Biochemist: The target is a Streptomyces DUF4232 domain-containing protein: MAIEAGSVCTSLTDRRYEVSCGTTAFGDIRYNCTAGQRVRCPRTAAVTLRNVGRIPMAVIVVSGVREGDRRFAPPTALAPGSTVTLRPRPEGGYFFDILVRSVKPGHGVVKVLAVR
The starting binder is an antibody Fv: VH: DVQLQESGPSLVKPSQTLSLTCSVTGDSITNGLWSWIRKFPGNRLEYMGYVDYGGSAYYNPSLKSRISITRDTSKNQYYLDLNSVTTEDTATYYCANRSLDYWGQGTLVTVSA VL: DIVLTQSPATLSVTPGNSVSLSCRASQSVSSVLHWYQQKSHESPRLLIKYASTLESGIPSRFSGSGSGTDFTLSINSVETEDFGMYFCQQEYSSPPTFGGGTKLEIK

Structure prediction before any mutation:
Amino acid sequence: MAIEAGSVCTSLTDRRYEVSCGTTAFGDIRYNCTAGQRVRCPRTAAVTLRNVGRIPMAVIVVSGVREGDRRFAPPTALAPGSTVTLRPRPEGGYFFDILVRSVKPGHGVVKVLAVR
Amino acid sequence: DVQLQESGPSLVKPSQTLSLTCSVTGDSITNGLWSWIRKFPGNRLEYMGYVDYGGSAYYNPSLKSRISITRDTSKNQYYLDLNSVTTEDTATYYCANRSLDYWGQGTLVTVSA
Amino acid sequence: DIVLTQSPATLSVTPGNSVSLSCRASQSVSSVLHWYQQKSHESPRLLIKYASTLESGIPSRFSGSGSGTDFTLSINSVETEDFGMYFCQQEYSSPPTFGGGTKLEIK
């Protein structure tokens, strides 16, 4: 399912492994582009998240200039109640995914506030 | 707790397909990103690829023409297929999550005539 | 691919002494560099993530430092259970790559 404003990403306690917050069918975090190198696939410019749970979360942007060049950014801390706006790197590049995980034991919940 | 367990043949002949299964218990594989890693004789480790939430796979370019990583969410398993193997594919194969926090115990696969 | 060069290849140490293991990247990996321990007949165990963050359950005698291209794993007062192989791994740029390892052995 493509993410949109109102979408919720949940990380399980005690696992400490990443959960994808997007659907990466091809080339973009929310657009299900066809295979075959379509250059007109819409690209997500930014996603704004809020930690609506009670535990600290870490979020990782997966982005790059081409499909095979996925880069995993260092984690951005997202404290309970905090908001962050994530963008691909480089700007204007592919926004492949957002990975979320809990930083300590507990049920982690991140809400998508906006998608551009 | 999440646990991963590799299974499959320990001996494969050259030119055949190496096929391995990773069984995941303690969580649904739809909740994570899942990878295969191998360790060659001489302690060289190679990240082979991973399968994402939507079932799409991403591969090390060195293996792209020969590798397939798939999953079966109803069995909570994901799979490695490596085509056209040679003796240079002899290695211990591990399944793990993408960020490599959780590893299986590994399974040695020998490629020989 | 980003090449990670670990040195020394083998490090002999008397238990109780401290050691440092080096990992150098061929180009910047920011702080997205992790350290693993692997003992004989075991799977790798994550020790340090993102250069300096100690994984839960790992003894505090382990620490990590560095960013960009130069990284260090330090072990204060090596204990007998610490002997084995140590690998660095980057996942900043695809494909993820590993260093060649440092064998920590008893002197």
How does it sit?

Structural biologist: All structures and outcomes here are computed rather than measured, reflecting how a model rates each variant's predicted interface. H: and L: mark the heavy and light chains, each numbered sequentially; unprefixed residues are the target's. The heavy chain covers R15 and the strand from Y17 to S20, the light chain lies along the loop from R70 to P75, and both reach R70 and F72.

Biochemist: What does H:Y58→S + H:Y102→G do?

Structural biologist: It greatly underperforms the start in silico. H:Y58 hydrogen-bonds to target R70, while H:Y102 rests against R15 and Y17. Without both rings the model cannot place the binder reliably, though either loss could be responsible.

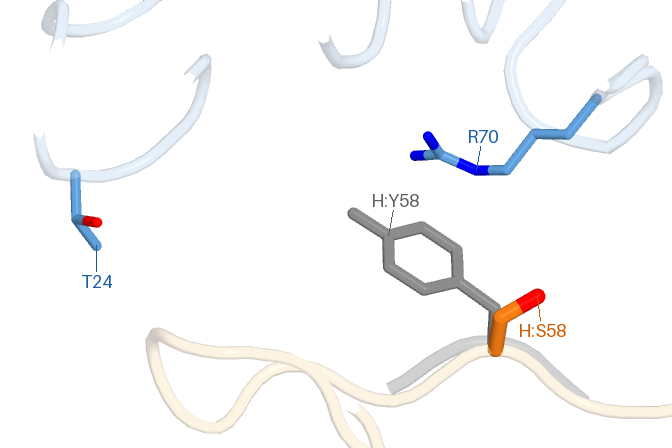
H:Y58→S is shown with the old side chain gray, the new one orange, and target T24 and R70 blue. Each close-up shows one of several predicted models, with close polar atoms joined by dashes; the text counts only contacts that most of the models share.

Biochemist: And H:R98→F + L:S31→D?

Structural biologist: By the model, that design is far less likely to bind, and its pose is uncertain. Phenylalanine cannot keep the salt bridge from H:R98 to target E18. L:S31 only grazes P74, so I suspect the arginine's loss, but the pair cannot establish that.

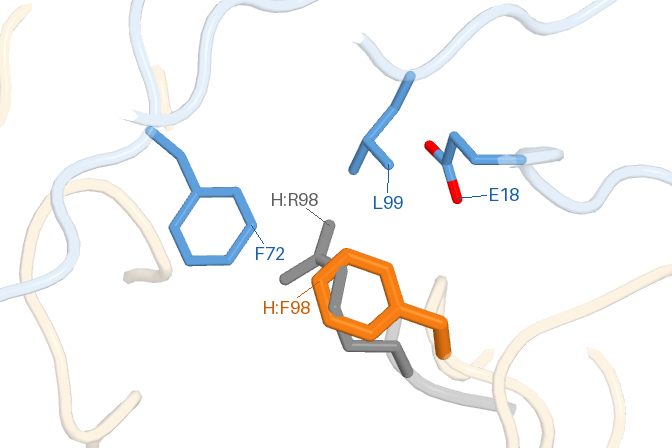
H:R98→F appears with target E18, F72 and L99.

Biochemist: What about H:N31→S?

Structural biologist: It performs about the same in silico and is not kept. Both side chains merely brush target Y17, E18 and V19, so there is probably little to lose.

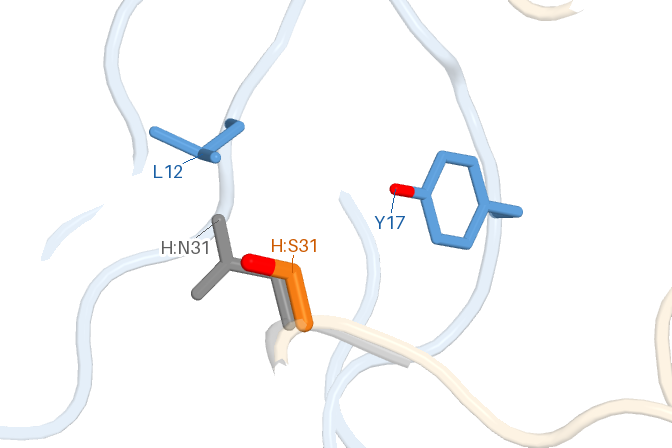
H:N31→S is drawn beside target L12 and Y17.

Biochemist: How does H:W34→V fare?

Structural biologist: It underperforms in silico. Tryptophan lies against target Y17, whereas valine makes no lasting contact, presumably because it is too short.

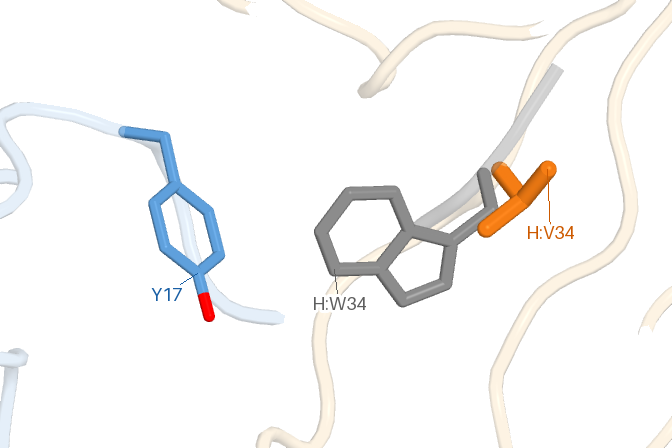
H:W34→V is shown with target Y17.

Biochemist: And H:D27→W + L:Y92→I?

Structural biologist: Binding is much less likely, by the model. H:D27 forms a salt bridge with target R15 and a hydrogen bond with Y17, while L:Y92 pairs backbone to backbone with F72. Tryptophan might crowd its site, or isoleucine might distort that pairing, but there is no dependable pose to check.

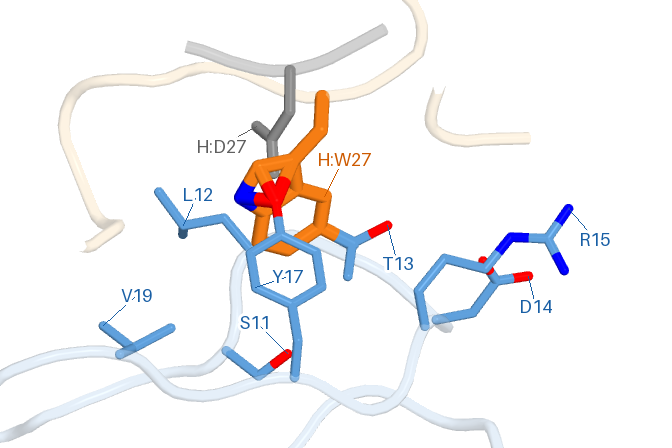
H:D27→W appears among target residues including L12, R15, Y17 and V19.

Biochemist: What happens with H:L33→V?

Structural biologist: It underperforms heavily in silico, with no clear docking position. Leucine makes a hydrophobic contact with target L99. Valine is shorter and branches nearer the backbone, so reach and shape seem to matter.

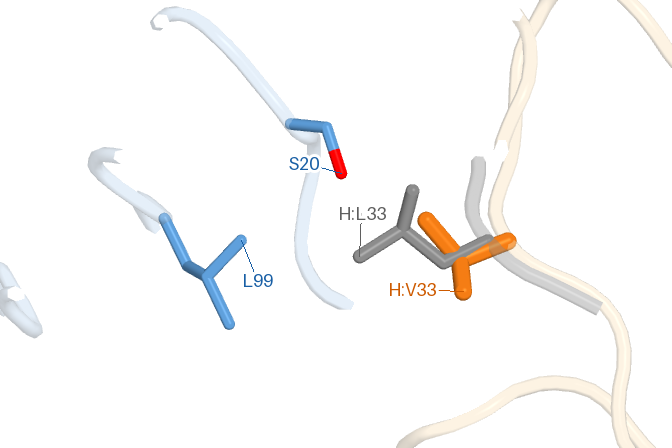
H:L33→V is drawn with target S20 and L99.

Biochemist: And with H:Y50→L + L:S56→P?

Structural biologist: The model finds this design far less likely to bind and cannot settle its placement. Leucine removes the H:Y50 ring from target F72, while proline constrains the backbone at a position that skims R16. Their effects cannot be separated.

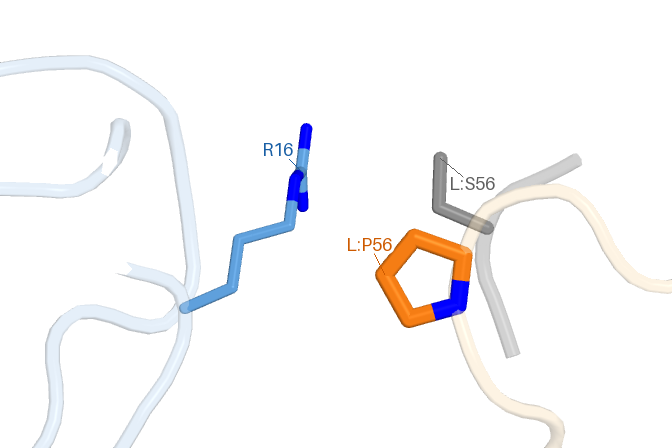
L:S56→P is shown near target R16.

Biochemist: What does H:R98→A do?

Structural biologist: In silico it underperforms by a wide margin, leaving no reliable pose. Arginine pairs with target E18 and leans on F72, and alanine offers neither the charge nor the reach. This single edit suggests that linking the strand and loop is important.

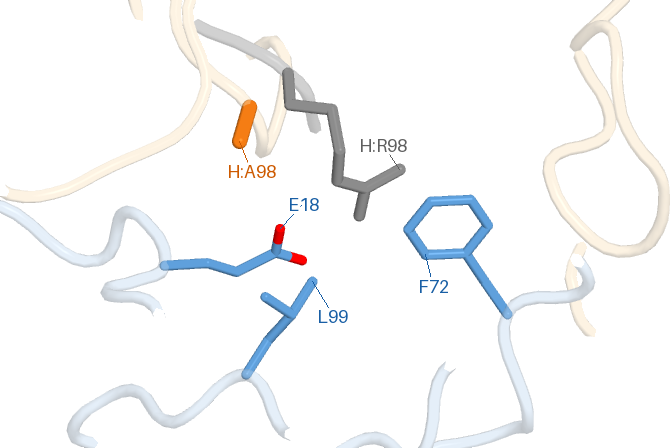
H:R98→A is laid onto the earlier design's pose, with target E18, F72 and L99.

Biochemist: How about H:Y53→H + L:Y50→L?

Structural biologist: That is also much less likely to bind, by the model. H:Y53 sits against target S20, and L:Y50 against P75, a commonly favorable pairing of aromatic ring and proline. The new pose is too uncertain to assign blame.

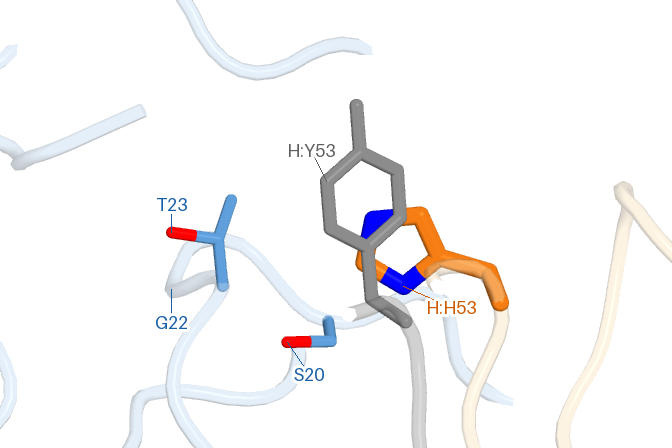
H:Y53→H appears with target S20, G22 and T23.

Biochemist: And H:S56→K + L:V32→Y?

Structural biologist: The pair underperforms in silico. Lysine trades a glancing contact with target A25 for one with E67. Tyrosine adds A73 to valine's P74 contact, but hydrogen bonds to the backbones of R15, R70 and F72 disappear. The added bulk may shift the binder.

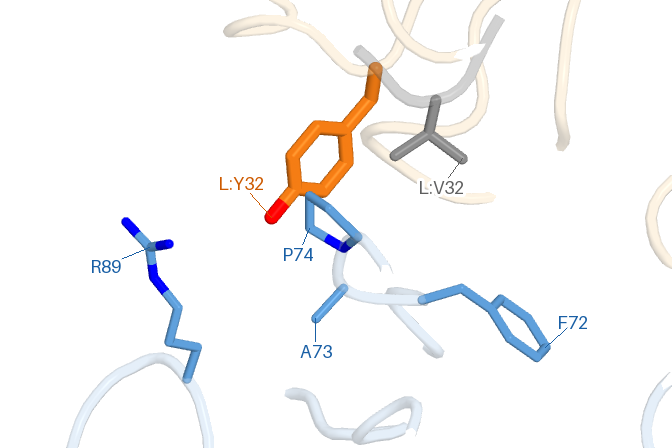
L:V32→Y is drawn with target F72, A73, P74 and R89.

Biochemist: What comes of H:Y58→G + L:Y92→S?

Structural biologist: It greatly underperforms in silico, so the start remains the best design so far. The original residues hydrogen-bond to target R70 and the F72 backbone, respectively. Their rings may help support that arrangement, but no trustworthy pose emerges to show which matters.

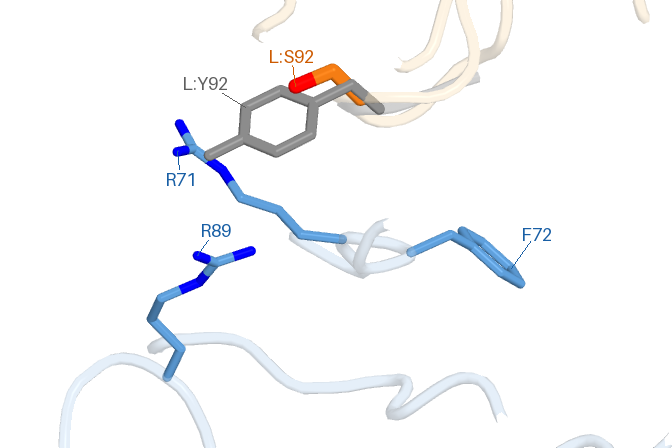
L:Y92→S is laid onto the earlier design's pose, with target R71, F72 and R89.

Biochemist: What about H:D27→V?

Structural biologist: It is more likely to bind, by the model, and becomes the best design so far. Valine gives up the salt bridge to target R15 and the hydrogen bond to Y17, yet stays against that ring. H:Y102 also loses its bond to R15. In exchange, H:S28 and H:N31 gain backbone hydrogen bonds to Y17 and S20, and H:N31 meets V19. A compact nonpolar residue may let this loop settle along the strand.

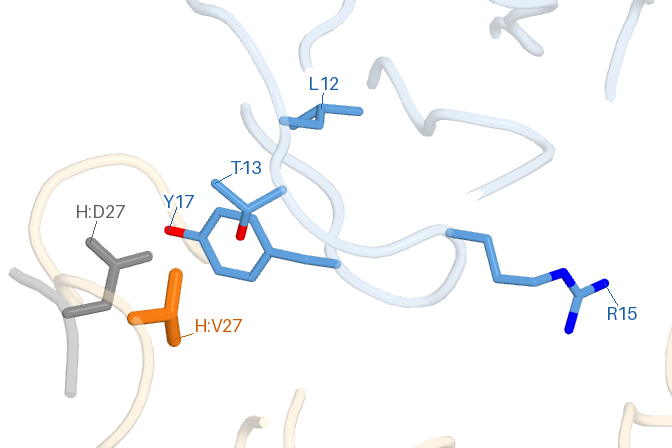
H:D27→V is shown with target L12, T13, R15 and Y17.

Biochemist: And H:D52→Y + L:S94→R on that background?

Structural biologist: This outperforms the best design so far in silico, and both edits carry forward. Tyrosine lightly touches target S20, A25 and R70, where aspartate has no stable contact. Arginine replaces serine's hydrogen bonds to R70 with packing against R70 and F72, despite the like charges. Elsewhere, H:D1 gains a salt bridge to R15, while H:Y50 releases F72 and H:Y53 releases S20. The new packing may outweigh the repulsion, but neither edit can take sole credit.

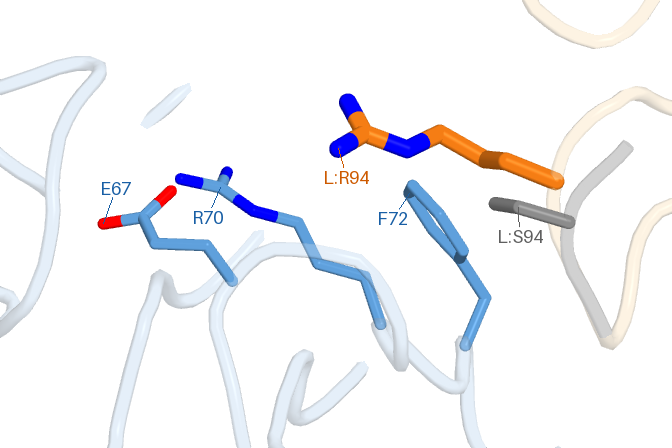
L:S94→R appears with target E67, R70 and F72.

Biochemist: How does H:W34→I compare?

Structural biologist: By the model, it is far less likely to bind than the best design so far. Like valine, isoleucine loses target Y17, and neighboring contacts with V19 go too. Hydrophobicity without the large ring seems insufficient.

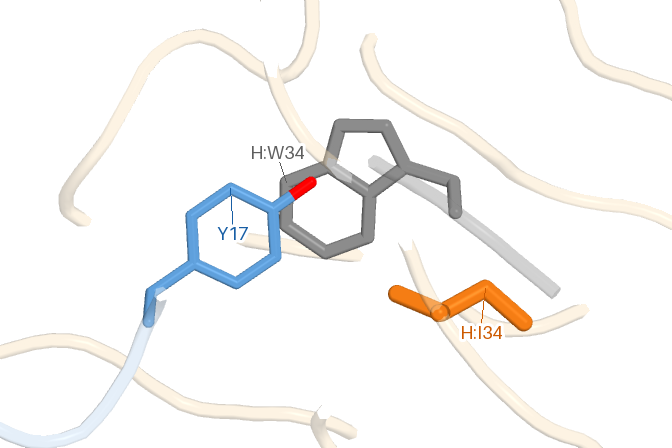
H:W34→I is drawn beside target Y17.

Biochemist: And H:I29→V?

Structural biologist: It comes out roughly level in silico and is not adopted. A faint contact with target Y17 disappears, as does H:N31's packing against V19, apparently at little cost.

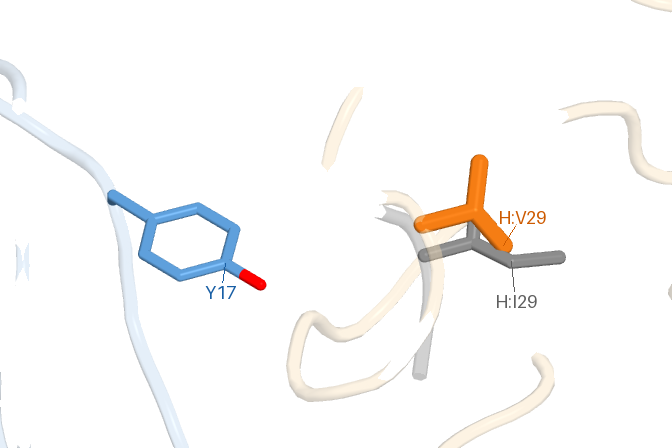
H:I29→V is shown with target Y17.

Biochemist: What does H:Y53→G do?

Structural biologist: The design is about as likely to bind, by the model, so tyrosine stays. In this background the ring only skims target M1, T23 and T24. Glycine makes no steady contact, though a new hydrogen bond from H:Y52 to target D97 may compensate.

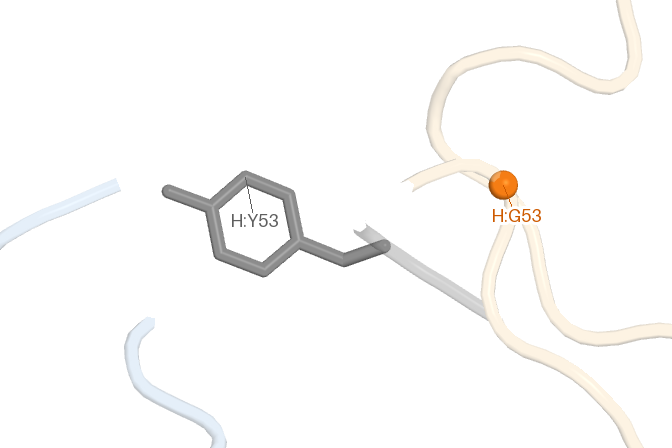
H:Y53→G is shown with the old binder laid onto the new pose and no target residue close enough to draw.

Biochemist: Which design is best overall?

Structural biologist: H:D27→V + H:D52→Y + L:S94→R far outperforms the start in silico, with a confidently predicted interface. Its sequence is: VH: DVQLQESGPSLVKPSQTLSLTCSVTGVSITNGLWSWIRKFPGNRLEYMGYVYYGGSAYYNPSLKSRISITRDTSKNQYYLDLNSVTTEDTATYYCANRSLDYWGQGTLVTVSA VL: DIVLTQSPATLSVTPGNSVSLSCRASQSVSSVLHWYQQKSHESPRLLIKYASTLESGIPSRFSGSGSGTDFTLSINSVETEDFGMYFCQQEYSRPPTFGGGTKLEIK

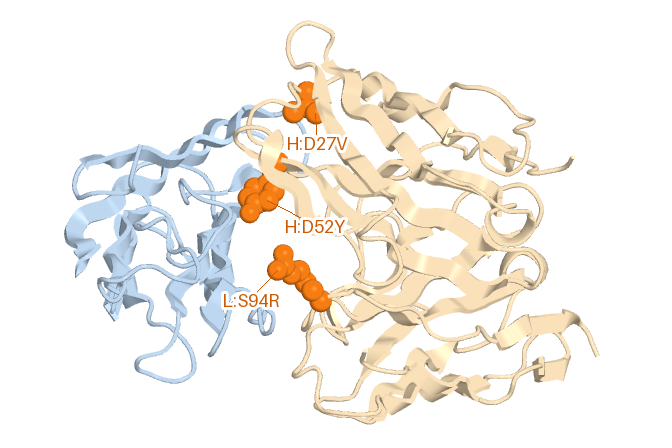
The whole final complex shows the target in pale blue and the binder in pale orange, with side chains that differ from the start as orange spheres.

Biochemist: So what does this target want from a binder?

Structural biologist: The predictions favor a close nonpolar fit along its strand: compact H:V27 and aromatic H:W34 against Y17, and H:L33 against V19 and L99, supported by backbone hydrogen bonds. They favor long, positive H:R98 between E18 and F72, and the final model also pairs acidic H:D101 and L:E55 with R16. Along the target loop, they favor L:V32 at P74, tyrosines at L:Y50 and L:Y92, and L:R94 together with H:Y52, although that evidence comes from paired edits. They argue against shrinking H:L33, H:W34 or H:R98, removing contacting tyrosines in pairs, or adding bulk at the expense of several backbone hydrogen bonds.